Student: A lone cysteine sits in a loop at the site on this target, a FAS1 domain-containing protein from Actinomycetes.

The target sequence is: MAQDPVATAASNNPLLSTLVTAVKQAGLVDTLNSAQNITVFAPTNDAFAKIPKADLDALLADKAKLTKVLTYHVTPERLAPDALAGTHKTLEGGDLTVTGTTPDFTVNGNSKVLCGNVRTANATVYIVDTVLMPAS

The starting minibinder is: DEEIIEVIREKIEELQELVEETYDPEEAADMNMYILFVMILINIAAENGKDYYFSTEAVEKMEKVKDKLLELVEELR

Folding the sequences together gives this model.
Amino acid sequence: MAQDPVATAASNNPLLSTLVTAVKQAGLVDTLNSAQNITVFAPTNDAFAKIPKADLDALLADKAKLTKVLTYHVTPERLAPDALAGTHKTLEGGDLTVTGTTPDFTVNGNSKVLCGNVRTANATVYIVDTVLMPAS
Amino acid sequence: DEEIIEVIREKIEELQELVEETYDPEEAADMNMYILFVMILINIAAENGKDYYFSTEAVEKMEKVKDKLLELVEELR
């Protein structure tokens, strides 16, 4: 993972396969791989499974909404665990709020970081148990 | 323990199917999370980084389901 760009690194993990499919359907693979010094909150397949199937299918079919949701998972700076708590503006434009301290962070009060500070070539990844939804 | 990790790495899809067939959905989800973390450890160890961490809850769940997962791994050997 450390030598690969973030979308490529995620494709090597079958438990992140839904995220990879969503990124491909939104056309964001090159955007995420070419961005420099970003932080990605990566929801697991189980995180996506919490979304009702009809809602997930509708999300994946709507490229504009999918792009908005996926870019909400990305911040434009690499955040180490000692800088992760606080409010951060996302690439979507909205803010996300991280509470807690290492090793126990929660995003937006409902998404728990399961594994953090996973380094890729261009990004630091925090694996989360719930898909982050922008206010819309 | 390295031999068990290699079985998981090579047979992760078969292992996930066996978990889903063998255990209730709630228990299977905990076991799939443990498999995810083993796969993360495998990938990170191969790239020499050790800055990652697991949450306290994730560690507790991994210990809770470890023996059950190891039994399934032995069945796949």

Tutor: Every structure and outcome here is computed, and none has been checked by experiment. The starting design has no reliable placement on the target, so its contacts are unknown.

Student: Is predicted binding lower or higher after the binder substitutions Ile12Gly in helix 2 and Thr56Ser in helix 4?

Tutor: Neither; it is predicted to be essentially the same. Ser56 hydrogen-bonds to target Asp104 through both backbone and side chain, while Gly12 finds no lasting partner. The start remains the incumbent, the best design so far, on which the next variant is built.

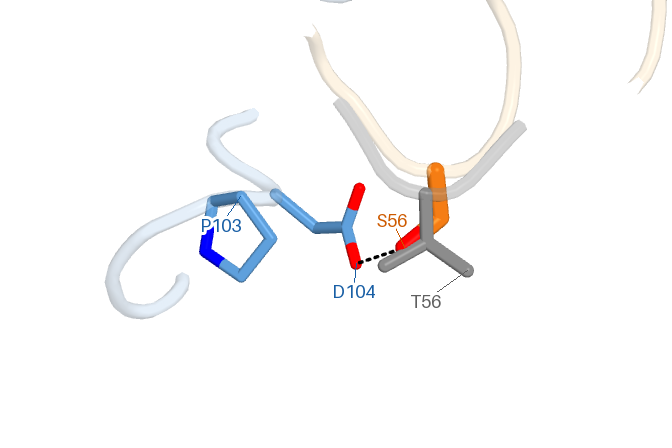
Thr56Ser beside target Pro103 and Asp104, with the old side chain gray, the new one orange and target residues blue. Throughout, dashed lines are the polar contacts of just the one model drawn; only those that persist from model to model count as bonds in the text.

Student: Take Ile35Tyr and Ile40Gln in helix 3, with Ala58Arg in helix 4. Is that a gain, a loss, or neutral for binding?

Tutor: A predicted loss. All three add polarity, but this variant has no dependable placement either, so contacts cannot say why.

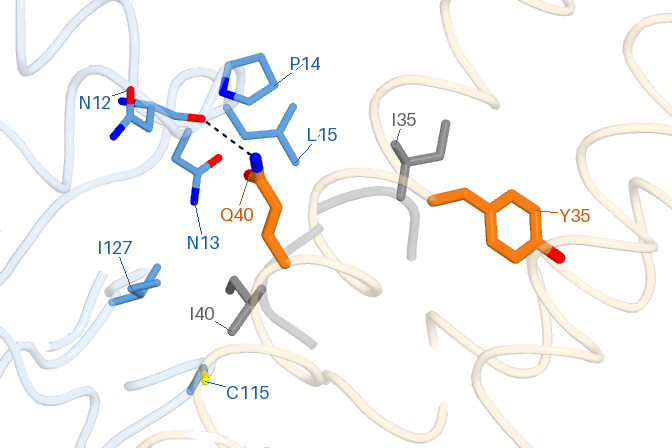
Ile40Gln and Ile35Tyr with target Asn13, Pro14, Leu15, Cys115 and Ile127.

Student: Would you expect Met33Phe in helix 3 and Asp51Leu in the following loop to destabilise the complex?

Tutor: Yes, it is likely destabilised. The binder still settles nowhere convincingly, leaving the cause open.

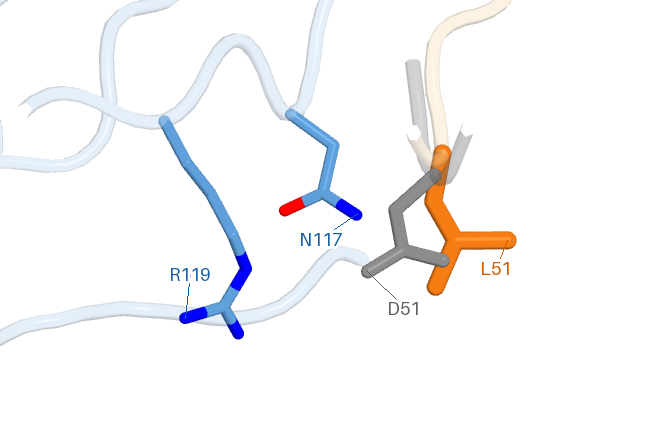
Asp51Leu with target Asn117 and Arg119.

Student: Choose one label for Phe37Ala in helix 3 with Phe54Tyr in the loop: beneficial, detrimental, or neutral.

Tutor: Detrimental, by prediction. One ring disappears and another acquires a hydroxyl, but there is no trustworthy arrangement to interpret.

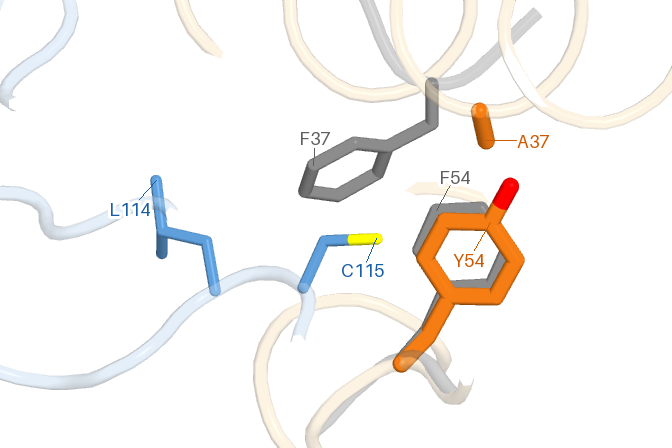
Phe54Tyr and Phe37Ala with target Leu114 and Cys115.

Student: How does binding shift, if at all, with Asn32Phe and Ile40Leu in helix 3 and Ser55Asp in the loop?

Tutor: It is predicted to shift downward. The placement remains uncertain, and the start is still the incumbent.

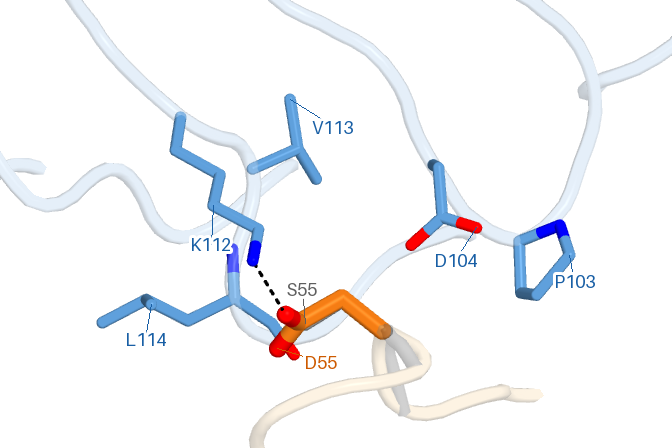
Ser55Asp with target Asp104, Lys112 and Leu114.

Student: Is binding lower or higher after Asn43Gln in helix 3 and Glu47Asn in the loop?

Tutor: Higher, as modelled, and this becomes the incumbent. Gln43 rests against target Asn13 and hydrogen-bonds to it and to the Ala9 backbone. Asn47 lies against target Ala2 and hydrogen-bonds with the backbone of Met1, Ala2 and Gln3. Glutamine's longer reach and these backbone bonds may together help seat the binder.

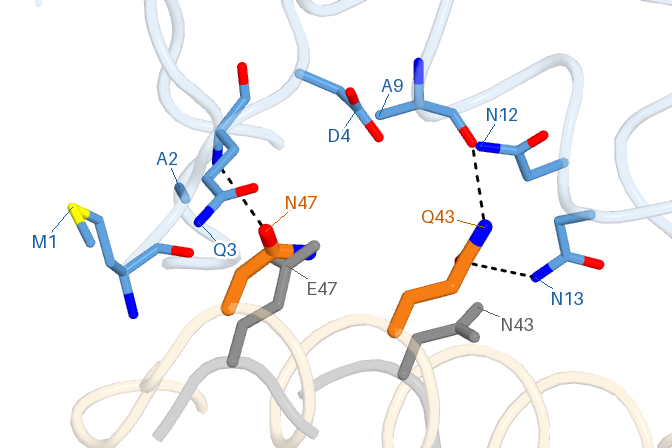
Glu47Asn and Asn43Gln with target Met1, Ala2, Gln3, Ala9 and Asn13.

Student: Now Gln16Ile and Glu17Arg in helix 2, with Asn32Arg. Gln16 grazes target Leu15, Glu17 has no regular partner, and Asn32 brushes Leu15 and Asp46. Gain, loss, or neutral?

Tutor: A predicted gain, and all three carry forward. Ile16 nestles against target Pro14 and Leu15. Arg32 lies along Leu15 and forms a salt bridge with Asp46, while Arg17 stays unengaged. Binder Met39 picks up target Asn13, although Gln43 loses its bond there and binder Leu36 leaves target Thr44. Arginine plausibly suits this spot by offering a hydrocarbon stem to the leucine and a charge to the aspartate.

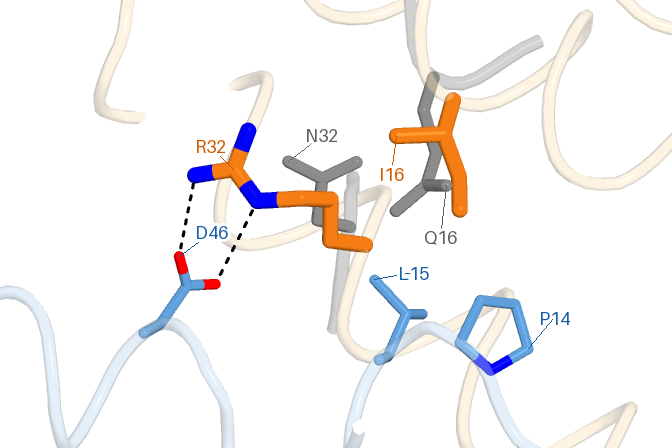
Asn32Arg and Gln16Ile with target Pro14, Leu15 and Asp46.

Student: Binder Ile44, in helix 3, contacts target Val118, and binder Phe54 contacts that cysteine, Cys115. Would Ile44Asn with Phe54Tyr destabilise the complex?

Tutor: No, it is likely stabilised, and this is the new incumbent. Asn44 only skims target Met1, Ala2, Val118 and Arg119, and Tyr54 stays on Cys115. Elsewhere, binder Leu36 gains target Ile127 and binder Tyr52 gains Val118, so the benefit may come from neighbours settling onto nonpolar surface.

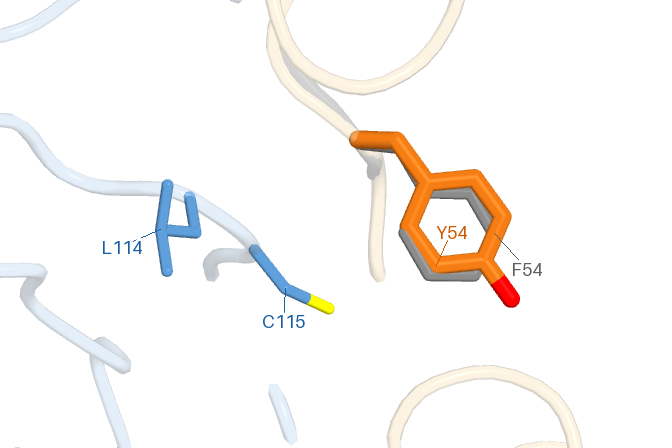
Phe54Tyr with target Leu114 and Cys115.

Student: Consider Glu13Asn, Tyr53Gln and Tyr54Asn. Glu13, in helix 2, grazes target Pro14, and Tyr54 covers Cys115. Loop residue Tyr53 sits among target Pro81, Thr102, Pro103, Phe105, Gly116, Asn117 and Tyr126, pairing backbones with Gly116. Beneficial, detrimental, or neutral?

Tutor: Strongly detrimental in the prediction, and the binder no longer has a defined placement. Glutamine probably cannot fill a pocket lined with prolines and aromatics as tyrosine does, though the other substitutions may share the blame.

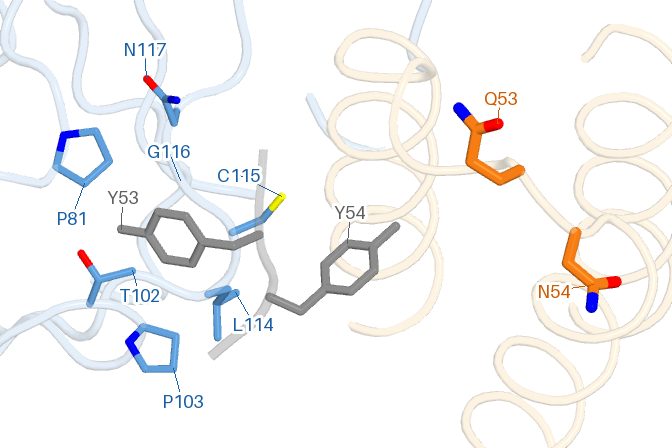
Tyr53Gln and Tyr54Asn, overlaid on the earlier design's pose, with target Pro81, Pro103, Cys115 and Gly116.

Student: In helix 3, Leu36 touches target Leu15, Leu16 and Ile127, and Met39 touches Asn13. How does binding shift with Leu36Trp and Met39Gln?

Tutor: It is computed to shift sharply downward. Trp36 keeps those partners and hydrogen-bonds to Asn13, while Gln39 merely brushes Asn12, Asn13 and Pro14. Binder Ser55 gains a bond to the target's Leu114 backbone, but Ile35 comes off target Leu15 and Ile40 off Ile127. The bulky indole may prop its neighbours away.

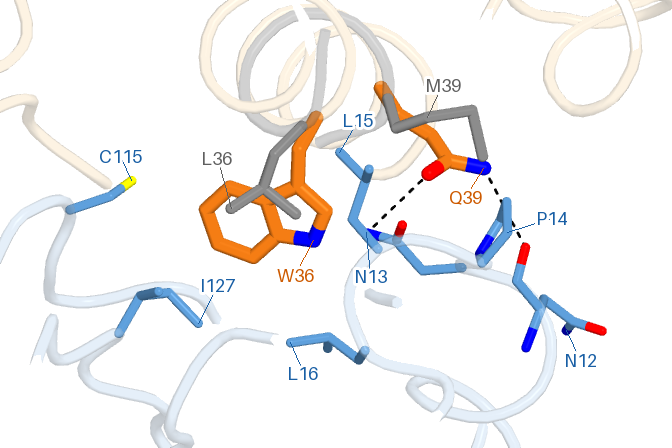
Leu36Trp and Met39Gln with target Asn13, Leu15, Leu16 and Ile127.

Student: Binder Ile16 and Ile35 both rest on target Leu15, and Ala58 just reaches Leu114. Is binding lower or higher after Ile16Met, Ile35Val and Ala58Gln?

Tutor: Much lower, by prediction. Met16 hardly meets Leu15, though the smaller Val35 still does. Gln58 contacts Leu114, and binder Met33 gains target Thr44 and Leu114. Looser coverage of Leu15 could outweigh those additions.

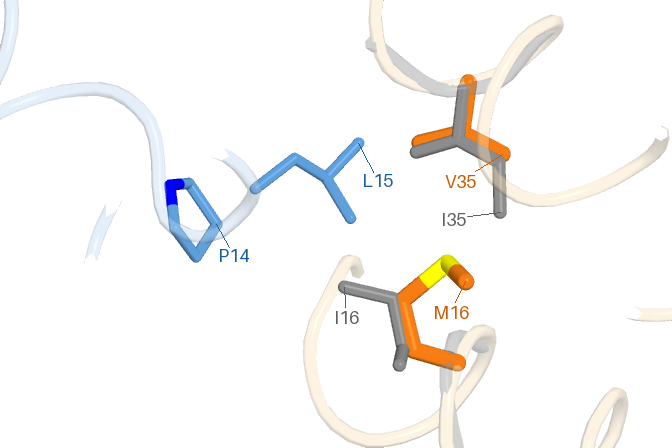
Ile16Met and Ile35Val with target Pro14 and Leu15.

Student: Binder Phe37 lies on target Leu114 and Cys115, Gln43 touches Met1 and pairs with its backbone, and Asn44 has only glancing contacts. Label Phe37Lys, Gln43Glu and Asn44Ile as gain, loss, or neutral.

Tutor: A large predicted loss. Lys37 holds nothing, Glu43 only skims target Ala9, Asn12 and Asn13, and Ile44 grazes Arg119. Although binder Arg32 adds packing against Asp46, giving up both nonpolar cover and the Met1 bond probably costs more.

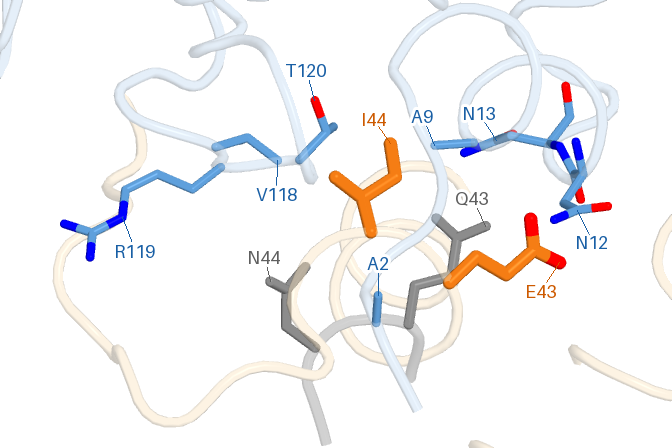
Gln43Glu and Asn44Ile with target Ala9, Asn12, Asn13, Val118 and Arg119.

Student: Ala29, in helix 3, brushes target Asp46, while Ser55 sits against Leu114, bonded backbone to backbone. Would Ala29Thr and Ser55His destabilise the complex?

Tutor: Yes, it is likely destabilised. Yet Thr29 meets Asp46, and His55 keeps the backbone bond, hydrogen-bonds to Asp104 and adds Lys112 and Val113 as partners. Binder Leu36 does lose target Leu16, but the contacts offer no clear explanation.

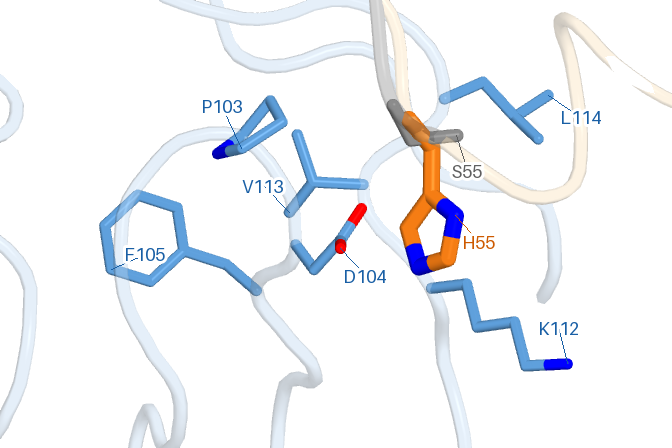
Ser55His with target Asp104, Lys112, Val113 and Leu114.

Student: Binder Ile12 rests on target Pro14, and Phe37 on Leu114 and Cys115. Which label fits Ile12Gly with Phe37Arg: beneficial, detrimental, or neutral?

Tutor: Severely detrimental, as modelled. Neither new residue keeps a target contact. Binder Ile16 and Met39 move onto Pro14, and Leu36 leaves target Leu16. The likely cost is removing two nonpolar contacts with nothing replacing the ring over Leu114 and Cys115.

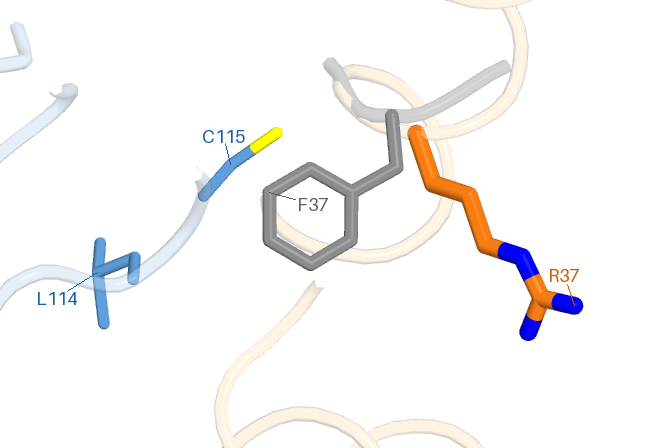
Phe37Arg with target Leu114 and Cys115.

Student: Binder Arg32 engages target Leu15 and Asp46, and Ile40 contacts Cys115, Val118 and Ile127. Can you tell me how binding shifts with Arg32Trp and Ile40Met?

Tutor: It is expected to shift far downward, and the placement becomes unreliable. Tryptophan cannot make the salt bridge, and methionine may fit less snugly than branched isoleucine, but their effects cannot be separated.

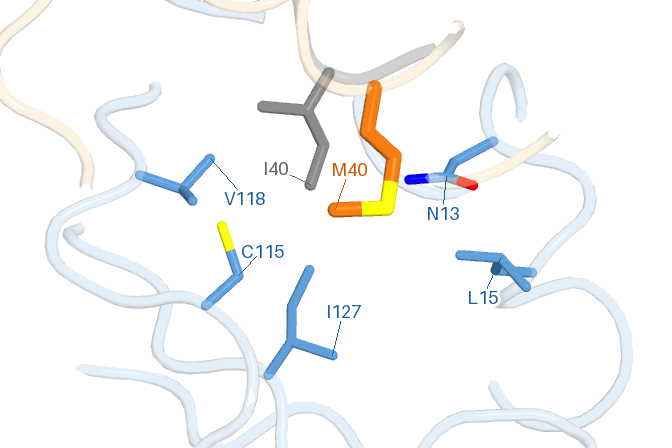
Ile40Met with target Cys115, Val118 and Ile127.

Student: Is binding lower or higher after Ile12Pro, Phe37Gly and Ala58Met? Beforehand, Ile12 meets target Pro14, Phe37 covers Leu114 and Cys115, and Ala58 grazes Leu114.

Tutor: Higher, in the prediction, making this the incumbent. Pro12 keeps the Pro14 contact. Gly37 has no partner, but Met58 now covers Leu114 and Cys115, apparently taking over from the ring. Binder Met33 also reaches Leu114, and Ile16 and Met39 reach Pro14, while Leu36 releases target Leu15 and Leu16. Proline and glycine usually weaken helices, so they may be merely tolerated.

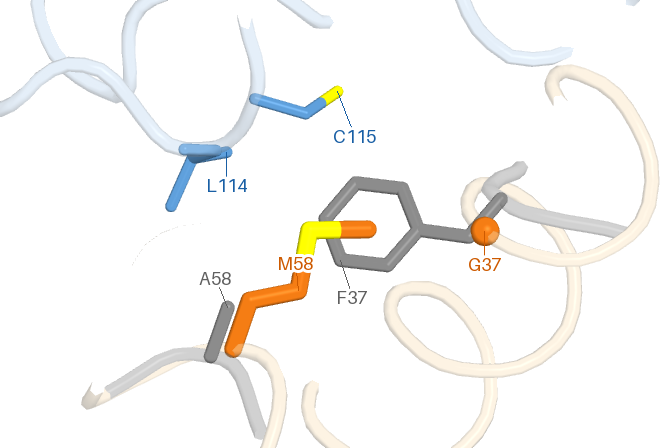
Ala58Met and Phe37Gly with target Leu114 and Cys115.

Student: The backbone of binder Asp51 bonds to target Asn117. Ser55 lies against Leu114, bonding to its backbone through both main chain and hydroxyl. Is Asp51Glu with Ser55Asp a gain, a loss, or neutral?

Tutor: A predicted loss. Glu51 keeps its bond and adds a salt bridge to target Arg119. Asp55 bridges to Lys112, touches Val113 and Leu114 and retains the backbone pairing, but lacks the hydroxyl bond and sits near the negative Asp104. That repulsion and the missing bond may outweigh both bridges.

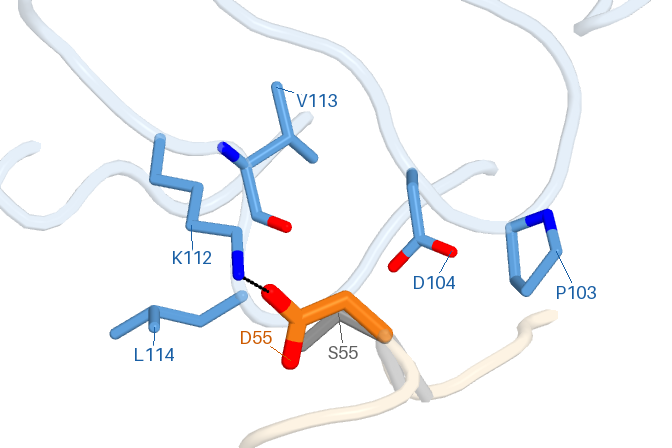
Ser55Asp with target Asp104, Lys112, Val113 and Leu114.

Student: Which design is best overall?

Tutor: The incumbent, which is confidently placed and predicted to bind far better than the start. It carries Ile12Pro, Gln16Ile, Glu17Arg, Asn32Arg, Phe37Gly, Asn43Gln, Ile44Asn, Glu47Asn, Phe54Tyr and Ala58Met.

Its sequence is: DEEIIEVIREKPEELIRLVEETYDPEEAADMRMYILGVMILIQNAANNGKDYYYSTEMVEKMEKVKDKLLELVEELR

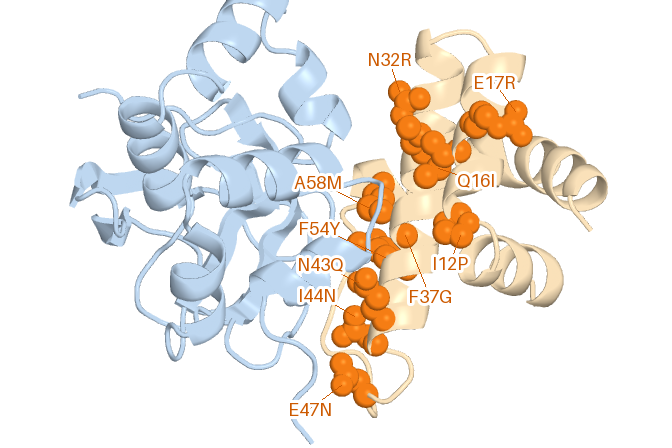
The whole final complex, target pale blue and binder pale orange, with side chains that differ from the start as orange spheres.

Student: What does this target want from a binder?

Tutor: The predictions favor nonpolar cover of two regions, though every substitution comes in company, so individual roles are inferred. Target Pro14 and Leu15 take binder Pro12, Ile16, Ile35 and Met39, with Arg32 bridging to Asp46 alongside. Target Leu114, Cys115, Val118 and Ile127 take binder Met33, Leu36, Ile40, Tyr52 and Met58.

In the binder's loop, they favor an aromatic Tyr53 in the pocket by target Phe105 and Tyr126, and a small Ser55 bonding to the Leu114 backbone. Nearby, binder Thr56 bonds to target Asp104 and Glu57 pairs with Lys112. Neutral amides at binder positions 43, 44 and 47 accompany gains, though they are not among the final main contacts.

The predictions argue against charge at binder position 37, a bulky ring at 32 or 36, histidine or aspartate at 55, and replacing Ile35, Ile40 or Tyr53. They favor keeping the nonpolar patches covered over collecting extra hydrogen bonds or salt bridges.